Biochemist: How does an antibody grip a site where greasy isoleucines and prolines lie among charged side chains? The target is a bacterial UPF0033 domain-containing protein, and the binder is an Fv.

Target: MTIPIHIHKLDTRGFLCPIPIIKLKKLVDGLDIEDGGKQIIKLYSDDPVSDVDVRAWCLDNGQELGGLEKKGKDFIFKIIVRI

Starting design: VH: QVQLVQSGAEVKKPGSSVKVSCKASGGSISNSVVSWVRQAPGQGLEWMGWILAMYDSANYAQKFQGRVIITADESSNTAYMELNSLKSEDTAVYYCAKGDDPSSRRKGYSRGYEFGIWGQGTMVTVSS VL: DIVLTQTPLSLPVSLGDQASISCRSSQSLLLSDAWTLLHWYLQKPGQSPKLLIYKVSDRFSGVPDRFSGSGSGTDFTLKISRVEAEDLGVYFCSQGVRFNQITFGAGTKLELK

Backbone model:
């Protein structure tokens, strides 16, 4: 039996802190995890401070920062949701 | 130019609550971070928390978590800070302060936490 | 928590003097794109704080050019090239690197000798 993997795209490019982490929190709070599936969020940001804020948010909320990809000025965070 | 006008001074008993208002004019509070900062007599500045009303989102300093509630009423363009279970050490001037709209700062120069606009302050005295 | 330590706590001056105020951070404030969210405020007696300098060195609107800020990483300085009477009061540095932790230095009182 394979566990379902749910990938959510959250695009916050064009917004400055704290808006990206507000949107991240709202997405996580609204997740439906009834099937026990793995939840992954791909967070897009072009705010240079988001590296600090996303890491702090993950730590404060017990979430795992699974990776960071940089494409030019864009950041793509991989967040593995822990409930 | 945006101005922030706060409610008047209050004298409170220990164990009670206080709710301070902060009304904006000349601009909206909805799309800006509004913070609350306090200053005990002869002391420095202490950040309490912020609200971003358009997202109905507030965040609190850990010291005040569970005691402070920051809200906003967009229709009256007013932010509020409520502090519960007052103690004598809560005697302070309470300020609201506002930065720029985070959605308008494309280059990451600021987060709206550089407080360019301050209310006049509200003295809250907690004594029996 | 990020602690900001200001020195000196009291700075007596004569009008026309140059003044220099230090703010030291317990952790680097340098962000990944070399942005540093360290700010300076002046609080005159009986008044609200007023923003002077943001992001280390950027003067806020209406702030005279005799005020300048510098520094990086953990060590920051506010300079006043020629102190005027209106400059007297308490100076605070602040940082806002994290969304949930805004902290202030204890203040430096600029006062007449």
């Amino acid at each position: 039996m394979t566990i379902p993997i749910h990938i959510h795209k959250l695009d916050t490019r064009g917004f400055l802190c704290p808006i990206p982490i507000i949107k991240l929190k709202k997405l996580v709070d609204g997740l439906d995890i009834e099937d026990g599936g793995k939840q992954i969020i791909k967070l897009y940001s072009d705010d240079p401070v988001s590296d600090v804020d996303v890491r702090a948010w993950c730590l404060d909320n017990g979430q795992e920062l699974g990776g960071l990809e940089k494409k030019g000025k864009d950041f793509i965070f991989k967040i593995i949701v822990r409930i | 130019q945006v101005q922030l006008v706060q409610s008047g001074a209050e004298v409170k008993k220990p164990g009670s609550s206080v709710k301070v208002s902060c009304k904006a004019s000349g601009g909206s509070i909805s799309n800006s971070v509004v913070s609350w900062v306090r200053q005990a007599p002869g002391q420095g500045l202490e950040w309490m928390g912020w609200i971003l009303a358009m997202y109905d989102s507030a965040n609190y300093a850990q010291k005040f978590q569970g005691r402070v509630i920051i809200t906003a009423d967009e229709s009256s363009n007013t932010a509020y800070m409520e502090l519960n279970s007052l103690k004598s050490e809560d005697t302070a001037v309470y300020y609201c302060a506002k930065g720029d709209d985070p959605s308008s700062r494309r280059k990451g120069y600021s987060r709206g936490y550089e407080f360019g606009i301050w209310g006049q302050g509200t003295m809250v005295t907690v004594s029996s | 928590d990020i602690v900001l330590t200001q020195t000196p706590l009291s700075l007596p001056v004569s009008l026309g003097d140059q003044a220099s105020i230090s703010c030291r951070s317990s952790q680097s404030l340098l962000l990944s794109d070399a942005w540093t969210l360290l700010h300076w405020y002046l609080q005159k007696p009986g008044q609200s704080p007023k923003l002077l300098i943001y992001k280390v060195s950027d003067r806020f609107s209406g702030v005279p050019d005799r005020f300048s800020g510098s520094g990086s990483g953990t060590d920051f300085t506010l300079k006043i090239s020629r102190v005027e009477a209106e400059d007297l009061g308490v100076y605070f540095c602040s940082q806002g690197v994290r969304f949930n932790q805004i902290t202030f230095g204890a203040g430096t009182k600029l006062e007449l000798k």

Structural biologist: It has to cover nonpolar surface without stranding charges. The largely helical site runs from P18, I19 and I22 to the acidic D53 and D60. All structures and binding changes here come from computation, not measurement. H: and L: mark the binder's heavy and light chains, each numbered sequentially; target residues have no prefix. The reference is the best design so far.

Biochemist: What does L:F99→Y do to the interaction?

Structural biologist: It is predicted to tighten it, so this variant becomes the reference. The CDR-L3 ring still lies against I21, D53, A56 and W57, and the backbone still hydrogen-bonds to D53. The added hydroxyl reaches D60, which likely explains the gain.

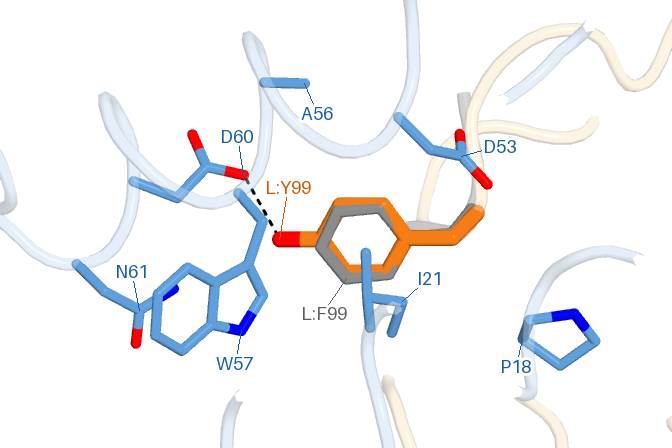
L:F99→Y near I21, W57 and D60, with the old side chain gray, the new one orange and target residues blue. Each close-up shows one of several predicted models, with close polar atoms joined by dashes; the text follows the consensus of the predictions, so the two can differ.

Biochemist: How does H:Y55→D compare with the reference?

Structural biologist: It probably underperforms. This CDR-H2 tyrosine covers I19 and I22. Aspartate forms a salt bridge with K26 but gives up I19, and H:P102 loses its packing on P18 and I19. The charge pair seems a poor trade for nonpolar contact.

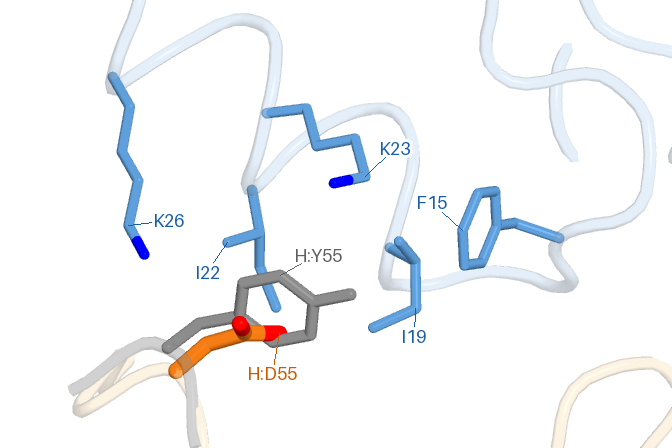
H:Y55→D beside I19, I22 and K26.

Biochemist: What happens to binding with L:V97→L?

Structural biologist: It probably stays level, and we keep valine. Either side chain rests on V52 from CDR-L3, and the extra carbon finds no new partner.

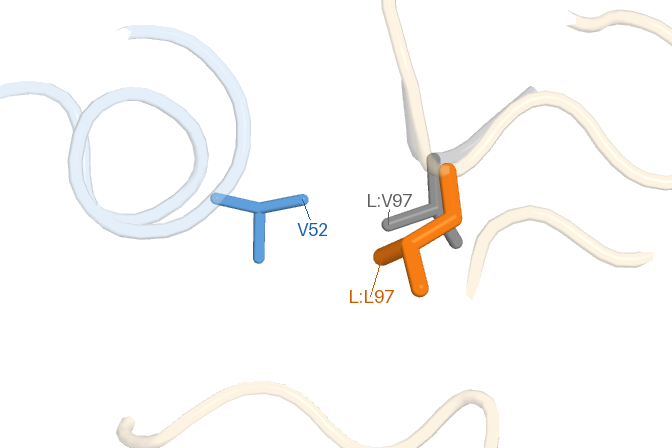
L:V97→L next to V52.

Biochemist: Is H:Y55→R/H:R105→G a gain-of-binding variant?

Structural biologist: No, it is predicted to lose heavily. Arginine at H:55 drops I19 and puts positive charge near K23. Position H:105, in CDR-H3, only grazes G14 before and after. Lost packing and repulsion are plausible causes, but the two changes can't be separated.

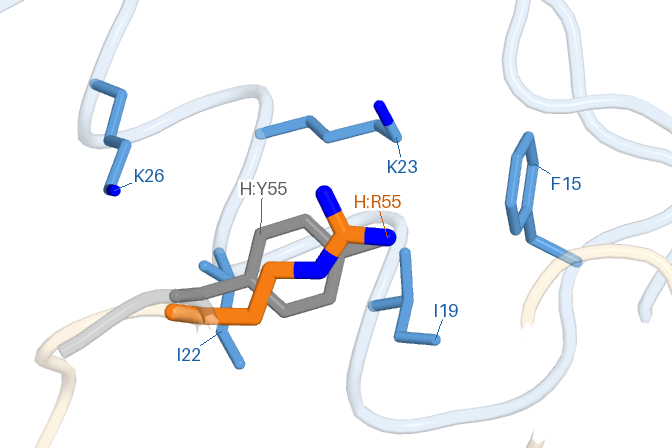
H:Y55→R near I19, I22 and K23.

Biochemist: Tell me what L:Y99→I does to the interaction.

Structural biologist: It loosens it in the prediction. Isoleucine keeps I21 and picks up C17 and P18, but abandons D53, A56, W57 and D60, including both hydrogen bonds. Hydrophobicity alone apparently can't replace the ring's reach.

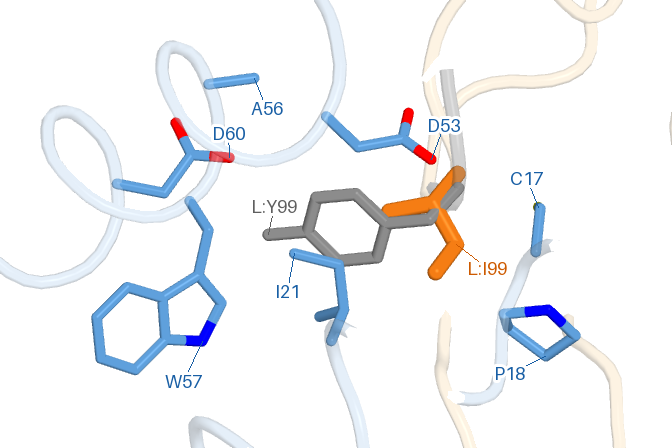
L:Y99→I among C17, P18, I21 and W57.

Biochemist: How would you rate L:Y99→D against the reference?

Structural biologist: It probably falls short. The ring's packing disappears, and a carboxylate now sits near D60, presumably repelling it. The binder shifts, and neighboring L:N100 also loses its hydrogen bond to D60.

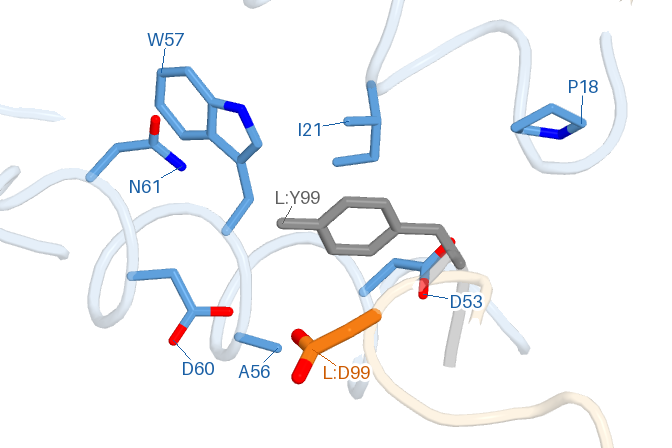
L:Y99→D near D53, W57 and D60.

Biochemist: What becomes of binding with H:R105→G/L:Y99→P?

Structural biologist: It probably deteriorates sharply. No reliable bound arrangement emerges, so I can't describe new contacts. Proline lacks both the aromatic ring and a backbone NH, which could undo the hold around D53, though the glycine may contribute too.

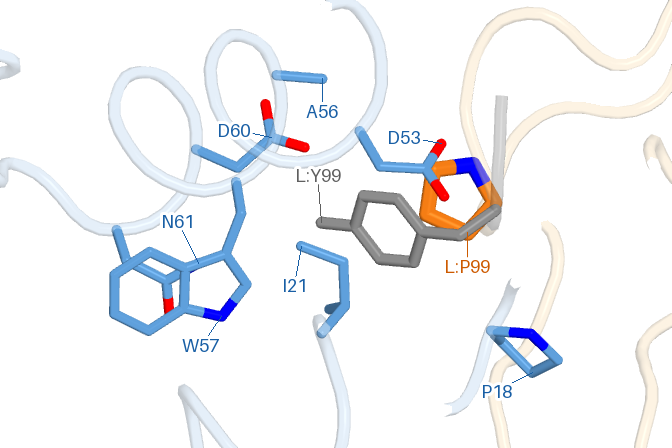
L:Y99→P with D53, W57 and D60.

Biochemist: Should H:V33→D count as a gain?

Structural biologist: No, it is expected to lose binding. The CDR-H1 valine leans on P18, whereas aspartate makes no lasting contact, and H:P102 slips off P18 and I19. A charge seems ill suited to this nonpolar patch.

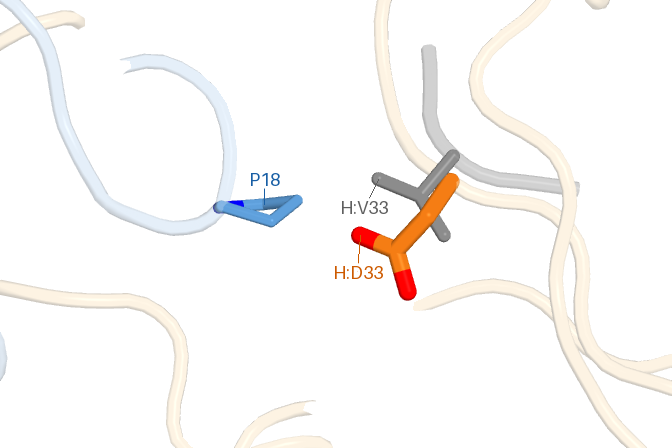
H:V33→D beside P18.

Biochemist: What does H:N31→R do to the interaction?

Structural biologist: The prediction is that it tightens it, and the change joins L:Y99 in the reference. Neither residue at this CDR-H1 position touches the target consistently, so the contacts don't explain why.

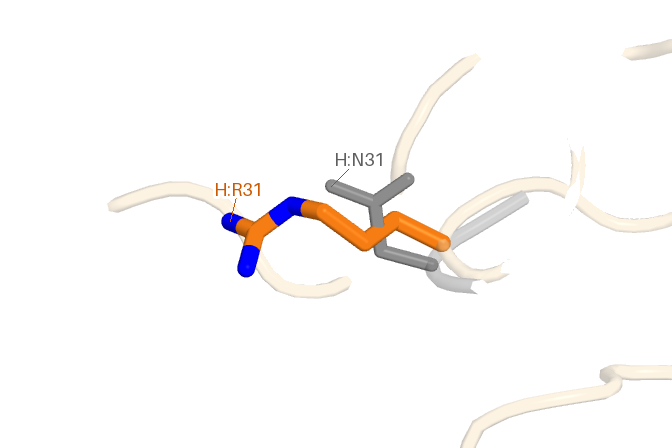
H:N31→R, with no target residue close enough to draw.

Biochemist: Evaluate H:Y55→S against that reference.

Structural biologist: It probably does far worse. Here the tyrosine spans I19, I22, K23 and K26, while serine retains only the backbone hydrogen bond to K26. CDR-H3 also loses packing on F15, L16 and I19. As with aspartate and arginine, I infer that the ring's broad coverage is missed.

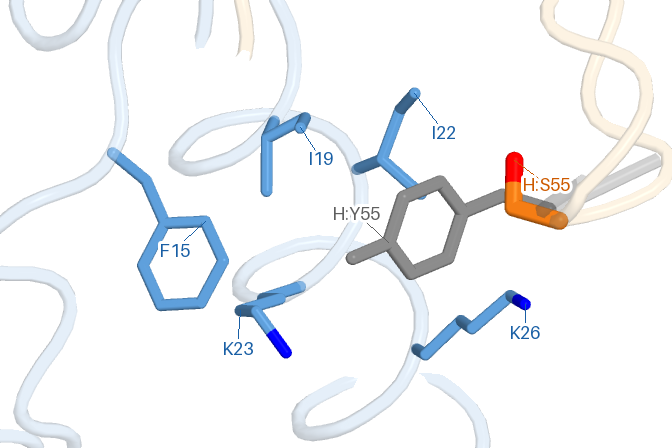
H:Y55→S near I19, I22, K23 and K26.

Biochemist: What happens to binding when the binder carries H:S110→P?

Structural biologist: It probably stays level, so serine remains. Its hydrogen bond from CDR-H3 to D47 goes, and proline merely brushes D47 and V49, while H:R111 gains contact with L16. Either that bond matters little or the new packing offsets it.

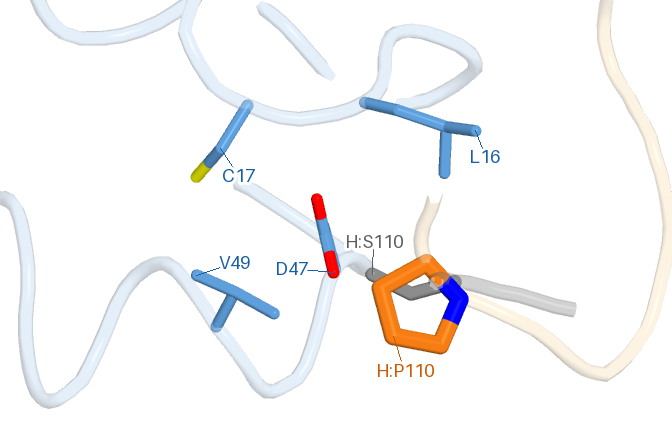
H:S110→P beside L16, D47 and V49.

Biochemist: Does H:L52→W gain binding?

Structural biologist: No, a loss is predicted. Tryptophan meets the same P18, I19 and I22 as the CDR-H2 leucine, but H:V33 and H:P102 come off P18, and the backbone hydrogen bond between H:P102 and L16 breaks. Its bulk may push these neighbors away, despite new contacts from H:Y109 to L16 and D47.

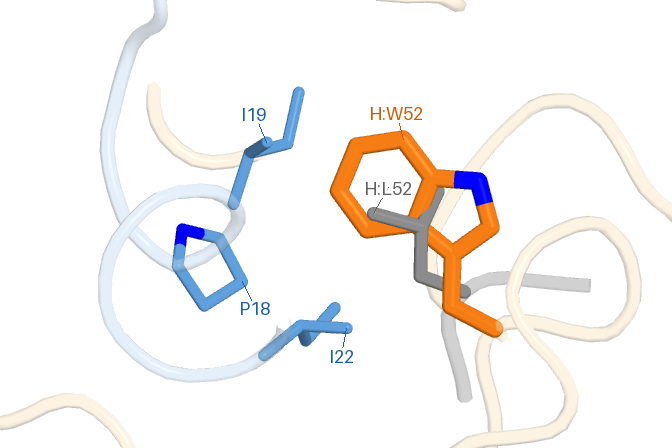
H:L52→W against P18, I19 and I22.

Biochemist: Say what L:Y99→K does to the interaction.

Structural biologist: It is predicted to loosen it greatly, leaving no trustworthy pose. Lysine could in principle pair with D53 or D60, but a flexible, charged chain is presumably a poor substitute for a ring against I21 and W57.

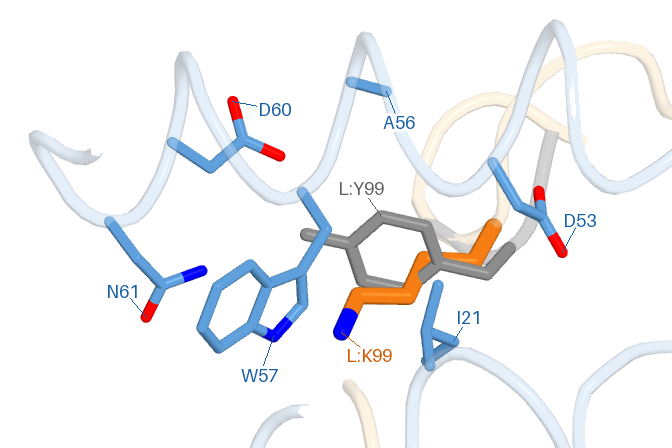
L:Y99→K, overlaid on the earlier design's pose, near I21, D53, W57 and D60.

Biochemist: How does H:P102→S/H:Y113→F compare with the reference?

Structural biologist: It probably underperforms. Both lie in CDR-H3. The proline packs against L16, P18 and I19 and shares a backbone hydrogen bond with L16; serine just skims I19. Phenylalanine keeps C17 but loses P18 and the tyrosine's hydrogen bond to D53. The salt bridge from L:R98 to D60 also goes. Either change could be responsible.

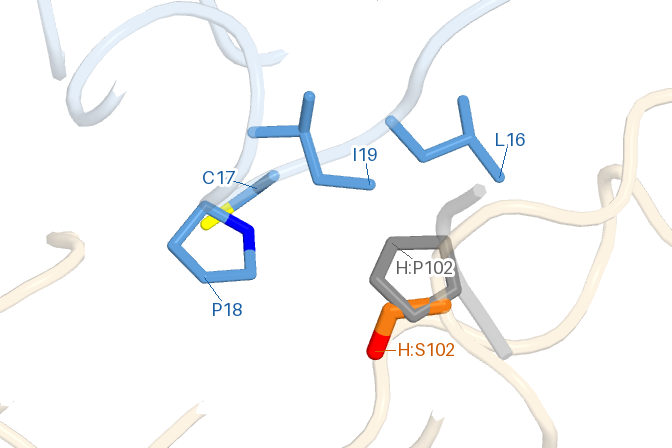
H:P102→S near L16, P18 and I19.

Biochemist: What happens to binding with H:S57→A/L:W35→T?

Structural biologist: It probably improves, and both changes are kept. Alanine in CDR-H2 touches I22 as serine does, perhaps suiting that nonpolar neighbor better. Threonine in CDR-L1 gives up tryptophan's contact with P48, while H:R111 gains packing on L16 and a salt bridge with D47. Neither change can take the credit alone.

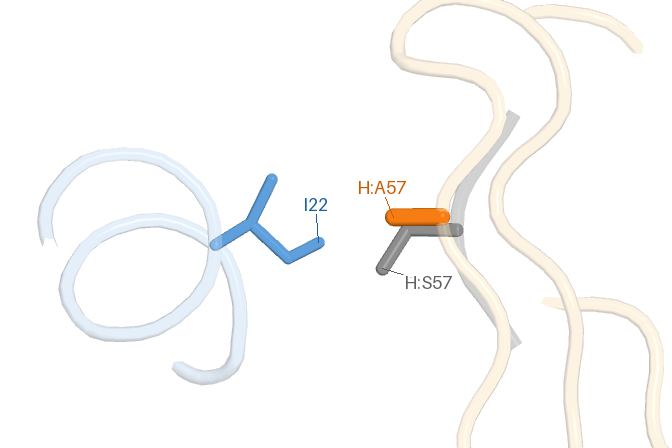
H:S57→A next to I22.

Biochemist: Which design is best overall?

Structural biologist: The one carrying H:N31→R/H:S57→A/L:W35→T/L:F99→Y. Its predicted binding is far better than the starting design's, and its interface is modelled with confidence.

Final design: VH: QVQLVQSGAEVKKPGSSVKVSCKASGGSISRSVVSWVRQAPGQGLEWMGWILAMYDAANYAQKFQGRVIITADESSNTAYMELNSLKSEDTAVYYCAKGDDPSSRRKGYSRGYEFGIWGQGTMVTVSS VL: DIVLTQTPLSLPVSLGDQASISCRSSQSLLLSDATTLLHWYLQKPGQSPKLLIYKVSDRFSGVPDRFSGSGSGTDFTLKISRVEAEDLGVYFCSQGVRYNQITFGAGTKLELK

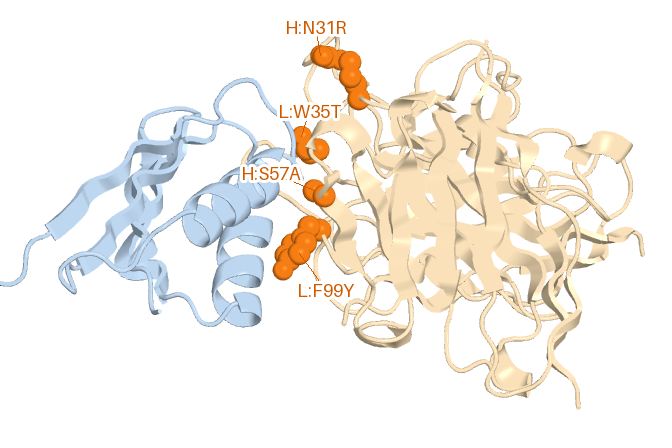
The whole final complex, with the target pale blue, the binder pale orange and side chains that differ from the start as orange spheres.

Biochemist: So what does this target want from a binder?

Structural biologist: The predictions favor two tyrosines: L:Y99, lying against I21, A56 and W57 while hydrogen-bonding to D60, and H:Y55, covering I19, I22 and K23. They favor compact nonpolar residues around P18 and I19, namely H:V33, H:L52 and probably H:P102, with its backbone bond to L16. In the final model, H:W50 adds cover over P18 and I22, and H:R105, H:R111 and L:R98 pair with D46, D47 and D60, though these roles aren't tested individually.

The predictions also favor arginine at H:31, for unclear reasons, and H:A57 together with L:T35, while L:97 and H:110 tolerate the alternatives tried. They argue against charge at H:33, extra bulk at H:52, and trading either tyrosine for a non-aromatic residue, even one that offers a salt bridge.